User: What kind of surface does this antibody Fv cover on ENHANCER OF AG-4 protein 2 (HUA2) from Arabidopsis thaliana?

Target: EAAISRDAFEGMLETLSRTRESIGRATRLAIDCAKYGLASEVVELLIRKLESESHFHRKVDLFFLVDSITQHSHSQKGIAGASYVPTVQAALPRLLGAAAPPGTGASDNRRKCLKVLKLWLERKVFPESLLRRYIDDIRASG

Starting design: VH: QVQLVESGGGLVKPGGSLRLSCAASGFTFSDYYMSWIRQAPGKGLEWVSYISSSGSTIYYADSVKGRFTISRDNAKSSLYLQMNSLRAEDTAVYYCARESLTVEYNPWSGYFDYWGQGTLVTVSS VL: DIQMTQSPSSLSASVGDRVTITCQASQDISNYLNWYQQKPGKAPKLLIYDASNLKTGVPSRFSGSGSGTDFTFTISGLQPEDIATYYCQQYDNLPLTFGGGTKVEIK

Computed backbone of the complex, before any changes:
């Protein structure tokens, strides 16, 4: 069951698109994976997909999936082992480094990632000092 | 056929409360993000509140934050807006709107492919 | 908040005329802009999404263009049933905001 859930999520990432339907389906699969203790594996898959992705618009698709998973996890009550929040927090340097790189080709990426970070700040998803540092870093790189 | 039917509007004094309902049919309600949008008489459209398909993500316009509560019951295909501490400036037709499942996901986004007929809320002494 | 400045606030035109409405965002919103039609006494109806995409079933005389901060909505041959108020709406950032509306009337 754990391997089936992971394989389904990995397959979903191959066809992920920036639609409510696609992001929603992938989010549900990620939440299923977390109930088998696979949150770290899911986040590592997302990091690797982001780092290997050559198209800037696809990087945004993947980062919006990270946001969807994170917000669903943040709104849940339950056992910490089912939460994506700590795992995503630890991965933010790699996630943002891949999703919002410096350079003129990624200005839209940086703008969208900044808006997500500001939403996370407003909703207190992660510690304030951490989010402000990442926001400042992205602003400095553009 | 997609239908959204609002109810619960009426006349209420300042400081009062009303609860609006929106009954949905003709589509899988639990798949869709929903919003309340209002229009004061003779004025433009103002977005009020947004709720995700599962109910896990909720946003409010600053003008209603702390006074209004959006909720949904997916088993009943219904959307709600609890309005407390009502003010004269809350007077408006309130529309229930379905966000399209369409082309693009945006964590804070919505465009509204179907709207209900609206229900009038009048806040007056 | 992203301000949406829509102009003109009203216009009168003859049947068959080309009508143009503009919408300016206070910041870059990419193509995340929609156009709605609201006939008197009715709820708004989505016509155009993502600046230029015509919703299924909307007549081809309606069109939209633009990106960034400047957007245009056009009716290429105004019909009597097009009497309505038209609104732009951005969805790049919360709160979702609408333009002030453009009331279109027949001369």
């Amino acid at each position: 069951e754990a391997a089936i859930s992971r394989d389904a999520f990995e397959g979903m990432l191959e066809t992920l698109s920036r639609t409510r339907e696609s992001i929603g389906r992938a989010t549900r699969l990620a939440i299923d994976c977390a109930k088998y203790g696979l949150a770290s594996e899911v986040v590592e898959l997302l990091i690797r997909k982001l780092e290997s992705e050559s198209h800037f618009h696809r990087k945004v698709d993947l980062f919006f999936l990270v946001d969807s998973i994170t917000q669903h996890s943040h709104s849940q009550k339950g056992i910490a082992g089912a939460s994506y929040v700590p795992t995503v927090q630890a991965a933010l340097p790699r996630l943002l480094g891949a999703a919002a790189p410096p350079g003129t080709g990624a200005s839209d990426n940086r703008r969208k990632c900044l808006k997500v970070l500001k939403l996370w700040l407003e909703r207190k998803v992660f510690p304030e000092s951490l989010l402000r540092r990442y926001i400042d870093d992205i602003r400095a790189s553009g | 056929q997609v239908q959204l039917v609002e109810s619960g509007g009426g006349l209420v004094k300042p400081g009062g409360s009303l609860r609006l309902s929106c009954a949905a049919s003709g589509f899988t309600f639990s798949d869709y993000y929903m919003s309340w949008i209002r229009q004061a008489p003779g004025k433009g459209l103002e977005w009020v509140s947004y709720i995700s398909s599962s109910g896990s993500t909720i946003y409010y316009a600053d003008s209603v934050k702390g006074r209004f509560t959006i909720s949904r019951d997916n088993a009943k295909s219904s959307l709600y807006l609890q309005m407390n501490s009502l003010r004269a400036e809350d007077t408006a037709v309130y529309y229930c709107a379905r966000e399209s499942l369409t082309v693009e996901y945006n964590p804070w986004s919505g465009y509204f492919d179907y709207w209900g007929q609206g229900t009038l809320v009048t806040v007056s002494s | 908040d992203i301000q949406m400045t829509q102009s003109p606030s009203s216009l009168s035109a003859s049947v068959g005329d080309r009508v143009t409405i503009t919408c300016q965002a206070s910041q870059d919103i990419s193509n995340y802009l929609n156009w709605y039609q609201q006939k008197p006494g009715k709820a708004p109806k989505l016509l155009i999404y993502d600046a230029s995409n015509l919703k299924t079933g909307v007549p081809s005389r309606f069109s939209g263009s633009g990106s960034g901060t400047d957007f245009t909505f056009t009716i290429s041959g105004l019909q009597p049933e097009d009497i309505a108020t038209y609104y732009c709406q951005q969805y790049d950032n919360l709160p979702l905001t609408f333009g002030g509306g453009t009331k279109v009337e027949i001369k």

Reply: The site is mostly helical and rich in lysine and arginine, with some hydrophobic and acidic residues among them. Every structure and binding outcome here is a computed prediction, not a measurement. Binder residues carry H: or L: for the heavy or light chain, target residues have no prefix, and numbering runs sequentially along each chain.

User: What do H:T57Y, L:S30D and L:L94R do?

Reply: They are predicted to strengthen binding greatly, making this candidate the running best. The starting design cannot be placed reliably, so there are no old contacts to compare. In CDR-H2, H:Y57 hydrogen-bonds to H74 and lies against S75 and R123. L:D30 in CDR-L1 meets R111, and L:R94 in CDR-L3 forms a salt bridge with E122, though each also sits near a like charge. No single edit can take the credit.

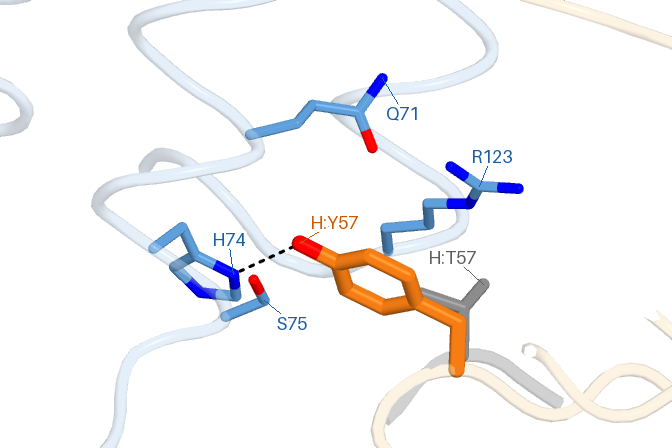
H:T57Y near Q71, H74, S75 and R123, with the old binder overlaid on the new pose, the old side chain gray, the new one orange and target residues blue. The close-ups each come from a single predicted structure, whose polar contacts are dashed; a bond that most other predictions lack is treated as absent in the text.

User: How about H:Y57W, H:V103R and L:N93D?

Reply: Predicted binding weakens, so the edits are dropped. Tryptophan lacks tyrosine's hydroxyl and loses the H74 hydrogen bond, along with the S75 contact. In CDR-H3, H:R103 keeps a backbone hydrogen bond to R20 but leaves T19, while L:D93 loses a faint contact with K118. Any of these losses could contribute.

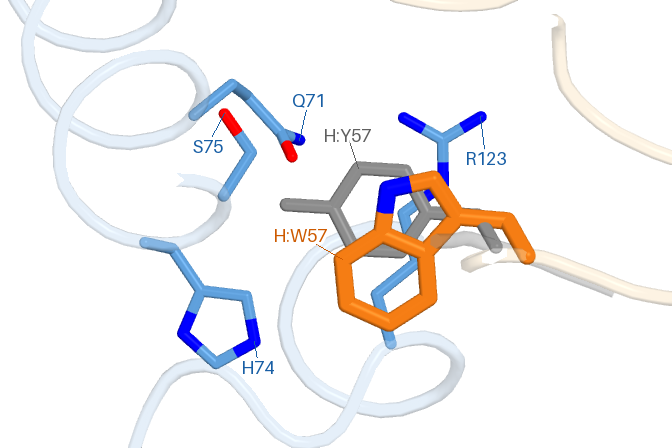
H:Y57W beside Q71, H74, S75 and R123.

User: What happens with L:I29Q, L:Y32L and L:D92Q?

Reply: This candidate is predicted to weaken binding. Position L:29 makes no lasting contact either way, and L:L32 still rests on K115. Neutral L:Q92, however, gives up the salt bridge and backbone hydrogen bond to that lysine, a plausible cause.

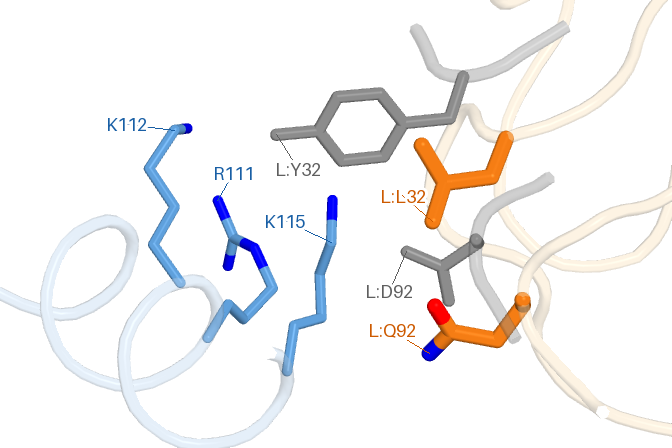
L:Y32L and L:D92Q with R111, K112 and K115.

User: And H:Y57T, L:D30S and L:N93D?

Reply: Binding is predicted to weaken sharply. The short H:T57 reaches R123 but no longer H74 or S75. L:S30 only grazes R111, and L:D93 brushes K115 instead of K118. CDR-H3 also loses hydrogen bonds to R20 and S68. Both reversions shrink the interface, suggesting that H:Y57, L:D30 or both matter.

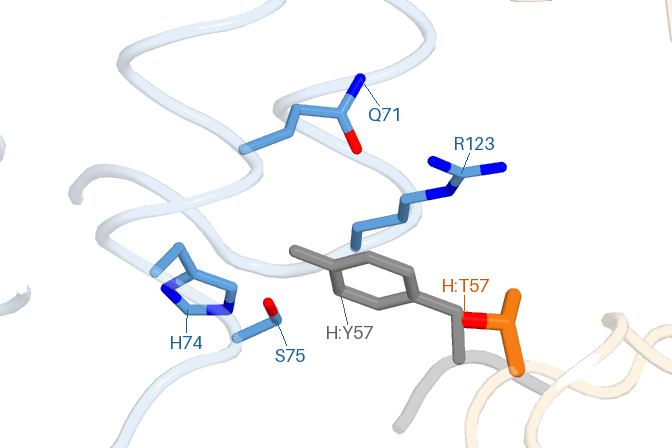
H:Y57T alongside Q71, H74, S75 and R123.

User: What comes of H:S56E, H:V103R and L:N93Y?

Reply: The prediction is weaker binding, and the running best stands. H:E56 skims S75 as serine does, and L:Y93 makes fuller contact with K118. However, H:R103 loses T19 and H:Y57 slips off S75, which may outweigh that gain.

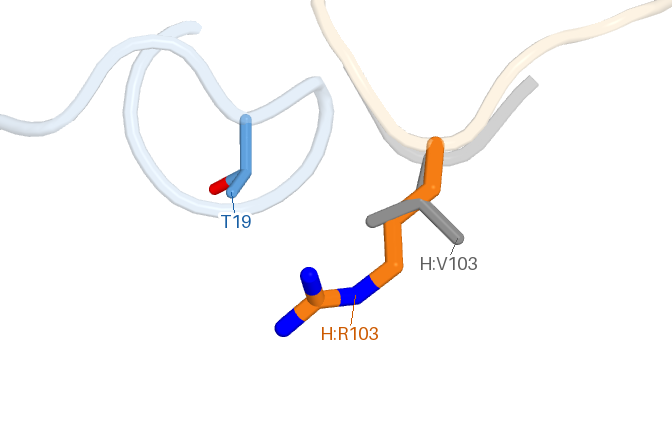
H:V103R next to T19.

User: What about H:S35H, H:T102V, H:V103R and L:N93D?

Reply: Together they are predicted to strengthen binding, and all enter the running best. L:D93 turns a faint contact with K118 into a salt bridge, a plausible benefit, although H:E104 loses its bridge to R18. H:V102 and H:R103 retain their backbone bonds to R20, T19 stays in contact, and H:H35 stays off the target. H:V103R and L:N93D also appear in rejected candidates, so their value seems to depend on the accompanying edits.

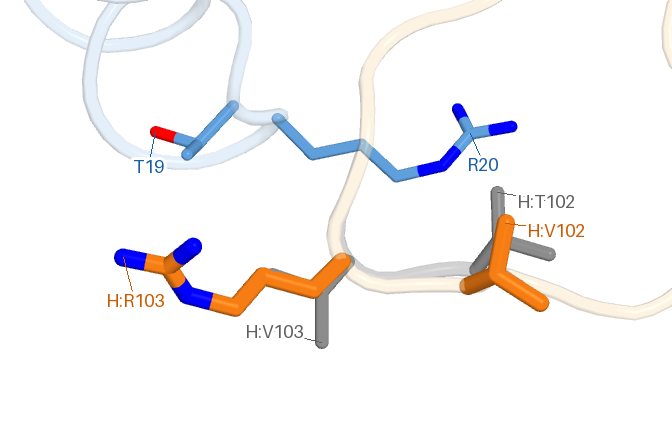
H:V103R and H:T102V with T19 and R20.

User: What does H:W108V do alone?

Reply: It is predicted to weaken binding severely. The CDR-H3 tryptophan spans F64, K112, K115 and V116, whereas valine reaches only K115. The broad ring probably covers hydrophobic surface, including the lysines' carbon chains, that a small side chain leaves exposed.

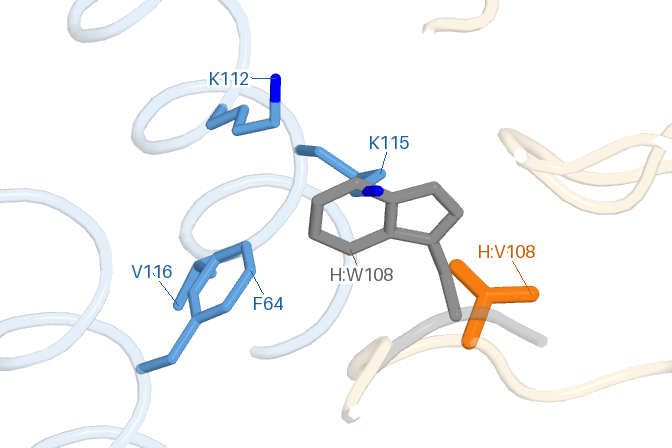
H:W108V among F64, K112, K115 and V116.

User: How do H:Y57S, H:V102T and H:Y105S fare?

Reply: Modelled binding becomes far weaker, and the pose shifts. H:Y105 in CDR-H3 contacts R18, T19, R20, I23, F64 and S68 and hydrogen-bonds to D67, but serine keeps only T19 and R20. H:S57 trades H74, S75 and R123 for E122, and H:T102 disengages from R20. Removing both rings likely takes away anchors, though their effects cannot be separated.

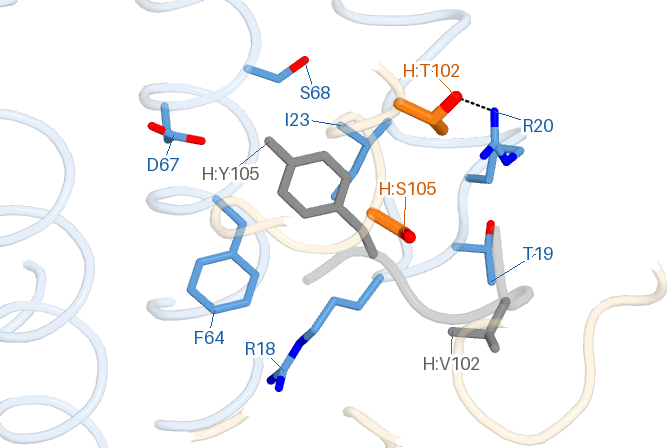
H:Y105S and H:V102T with R18, T19, R20, I23, F64, D67 and S68.

User: And H:V102T with L:L96F?

Reply: Predicted binding is about unchanged, so neither is kept. Position H:102 bonds to R20 through its backbone, which either residue can supply, and L:96 has no steady target contact before or after.

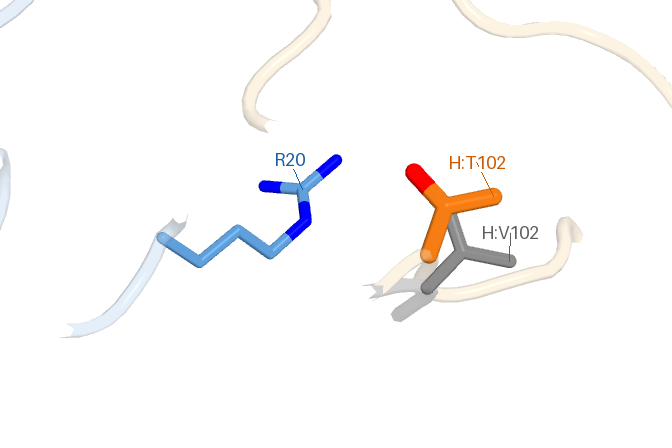
H:V102T beside R20.

User: What follows from H:S54Q and L:D30Y?

Reply: Binding is expected to stay roughly level, leaving the running best in place. H:Q54 loses a marginal contact with S75. L:Y30 still lies against R111 but exchanges the salt bridge that aspartate now makes there for a hydrogen bond to D108. That bond, with relief from repulsion by D108, may offset the loss.

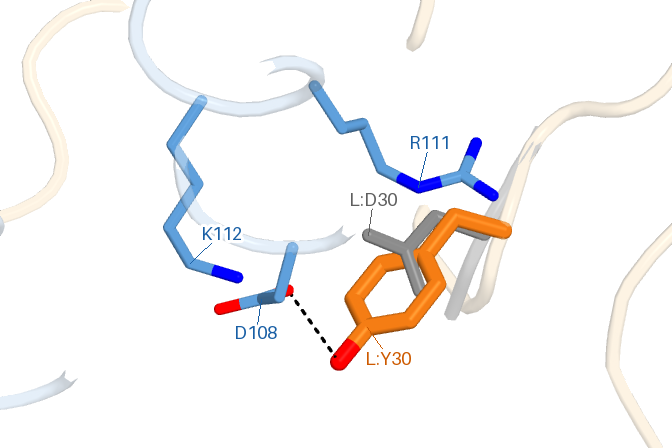
L:D30Y near D108, R111 and K112.

User: What about H:D31E, H:S109A and L:D30E?

Reply: These edits are predicted to strengthen binding, and the candidate becomes the running best. L:E30 keeps both the R111 salt bridge and the proximity to D108. Position H:31 in CDR-H1 remains out of contact, and H:A109 drops a glancing touch on R20. The contacts do not explain the gain.

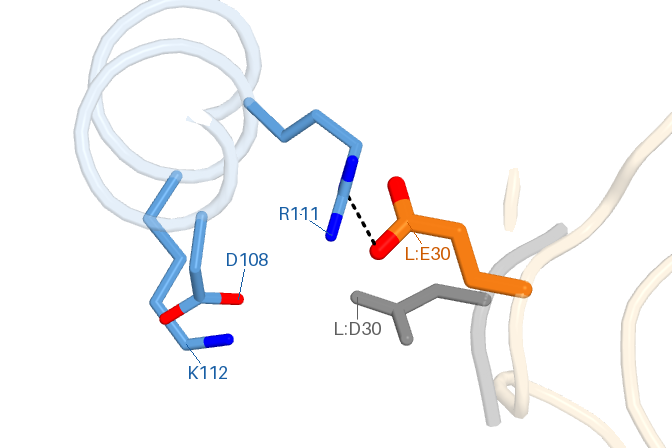
L:D30E with D108, R111 and K112.

User: How does H:Y57H compare?

Reply: Weaker binding is predicted, so tyrosine stays. Histidine retains R123 but loses S75 and H74, including the hydrogen bond. An aromatic ring alone seems insufficient, and tyrosine's reach and hydroxyl probably both help.

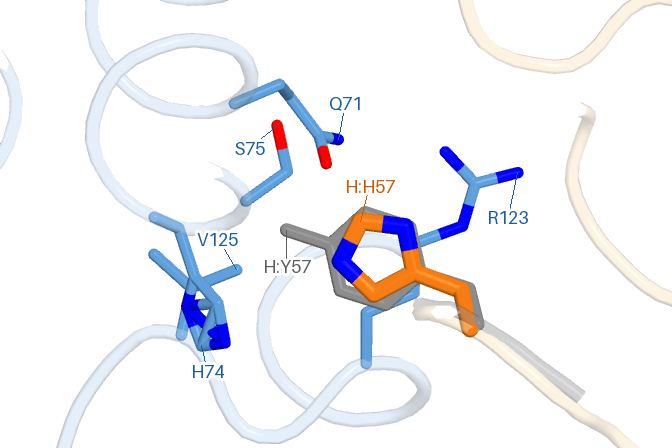
H:Y57H among Q71, H74, S75, R123 and V125.

User: And H:L101Y?

Reply: It is predicted to weaken binding and is dropped. Both side chains lie against R20. Elsewhere, new hydrogen bonds appear, but H:P107 loses D67 and H:W108 loses K112, so the bulkier ring may disturb the fit of CDR-H3.

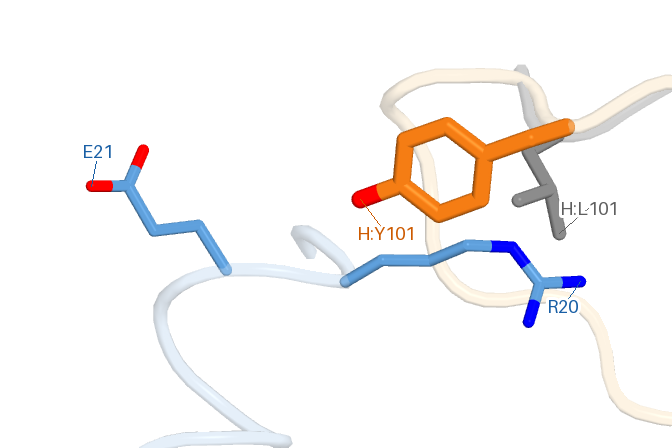
H:L101Y near R20 and E21.

User: What do H:E31Y and H:V102T give?

Reply: Computed binding holds about steady, and neither is carried forward. H:Y31 stays off the target, like the glutamate. H:T102 turns a light touch on R20 into a backbone hydrogen bond while H:R103 loses T19, perhaps an even trade.

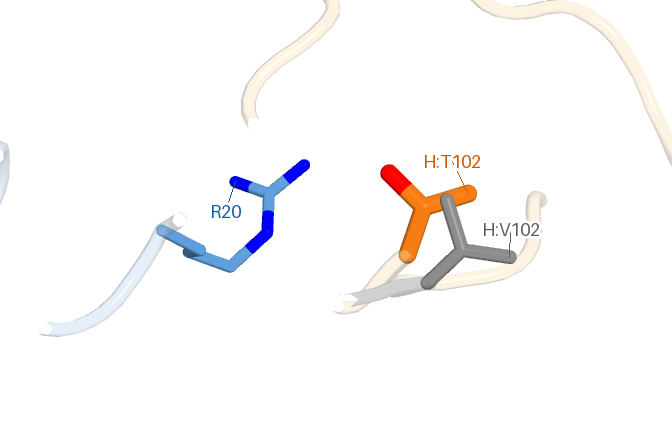
H:V102T next to R20.

User: Which design is best overall?

Reply: It is the candidate that combines H:D31E, H:S35H, H:T57Y, H:T102V, H:V103R, H:S109A, L:S30E, L:N93D and L:L94R relative to the start. These are predicted to strengthen binding greatly, and the interface is confidently modelled.

Final design: VH: QVQLVESGGGLVKPGGSLRLSCAASGFTFSEYYMHWIRQAPGKGLEWVSYISSSGSYIYYADSVKGRFTISRDNAKSSLYLQMNSLRAEDTAVYYCARESLVREYNPWAGYFDYWGQGTLVTVSS VL: DIQMTQSPSSLSASVGDRVTITCQASQDIENYLNWYQQKPGKAPKLLIYDASNLKTGVPSRFSGSGSGTDFTFTISGLQPEDIATYYCQQYDDRPLTFGGGTKVEIK

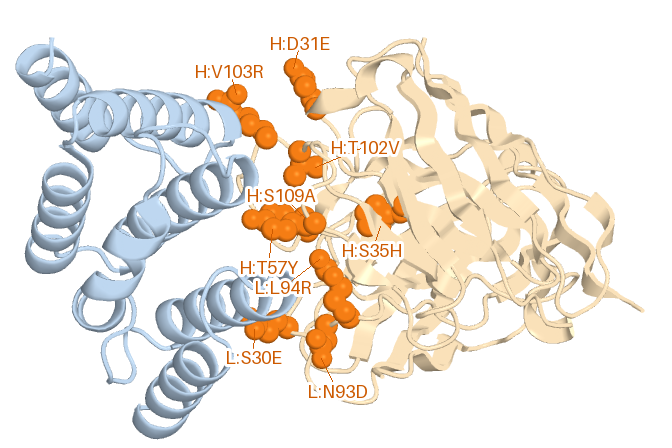
The whole final complex, with the target pale blue, the binder pale orange and side chains that differ from the start as orange spheres.

User: So what does this target want from a binder?

Reply: The predictions favor aromatic anchors on the heavy chain. Single edits support H:W108 against F64, K112 and K115, and H:Y57 across H74, S75 and R123. H:Y105 also looks central, lying against I23 and F64 and bonding to D67, though it changes only alongside other edits. Near R20, the hydrogen bonds come from the binder's backbone, and H:102 appears to accept valine or threonine.

On the light chain, the predictions favor complementary charges: L:E30 with R111, L:D92 with K115, L:D93 with K118 and L:R94 with E122. That evidence comes from grouped edits, and tyrosine also seems tolerated at L:30.

The predictions argue against shrinking the anchors, substituting other rings for H:Y57, enlarging H:L101 to tyrosine and, less certainly, neutralizing L:D92.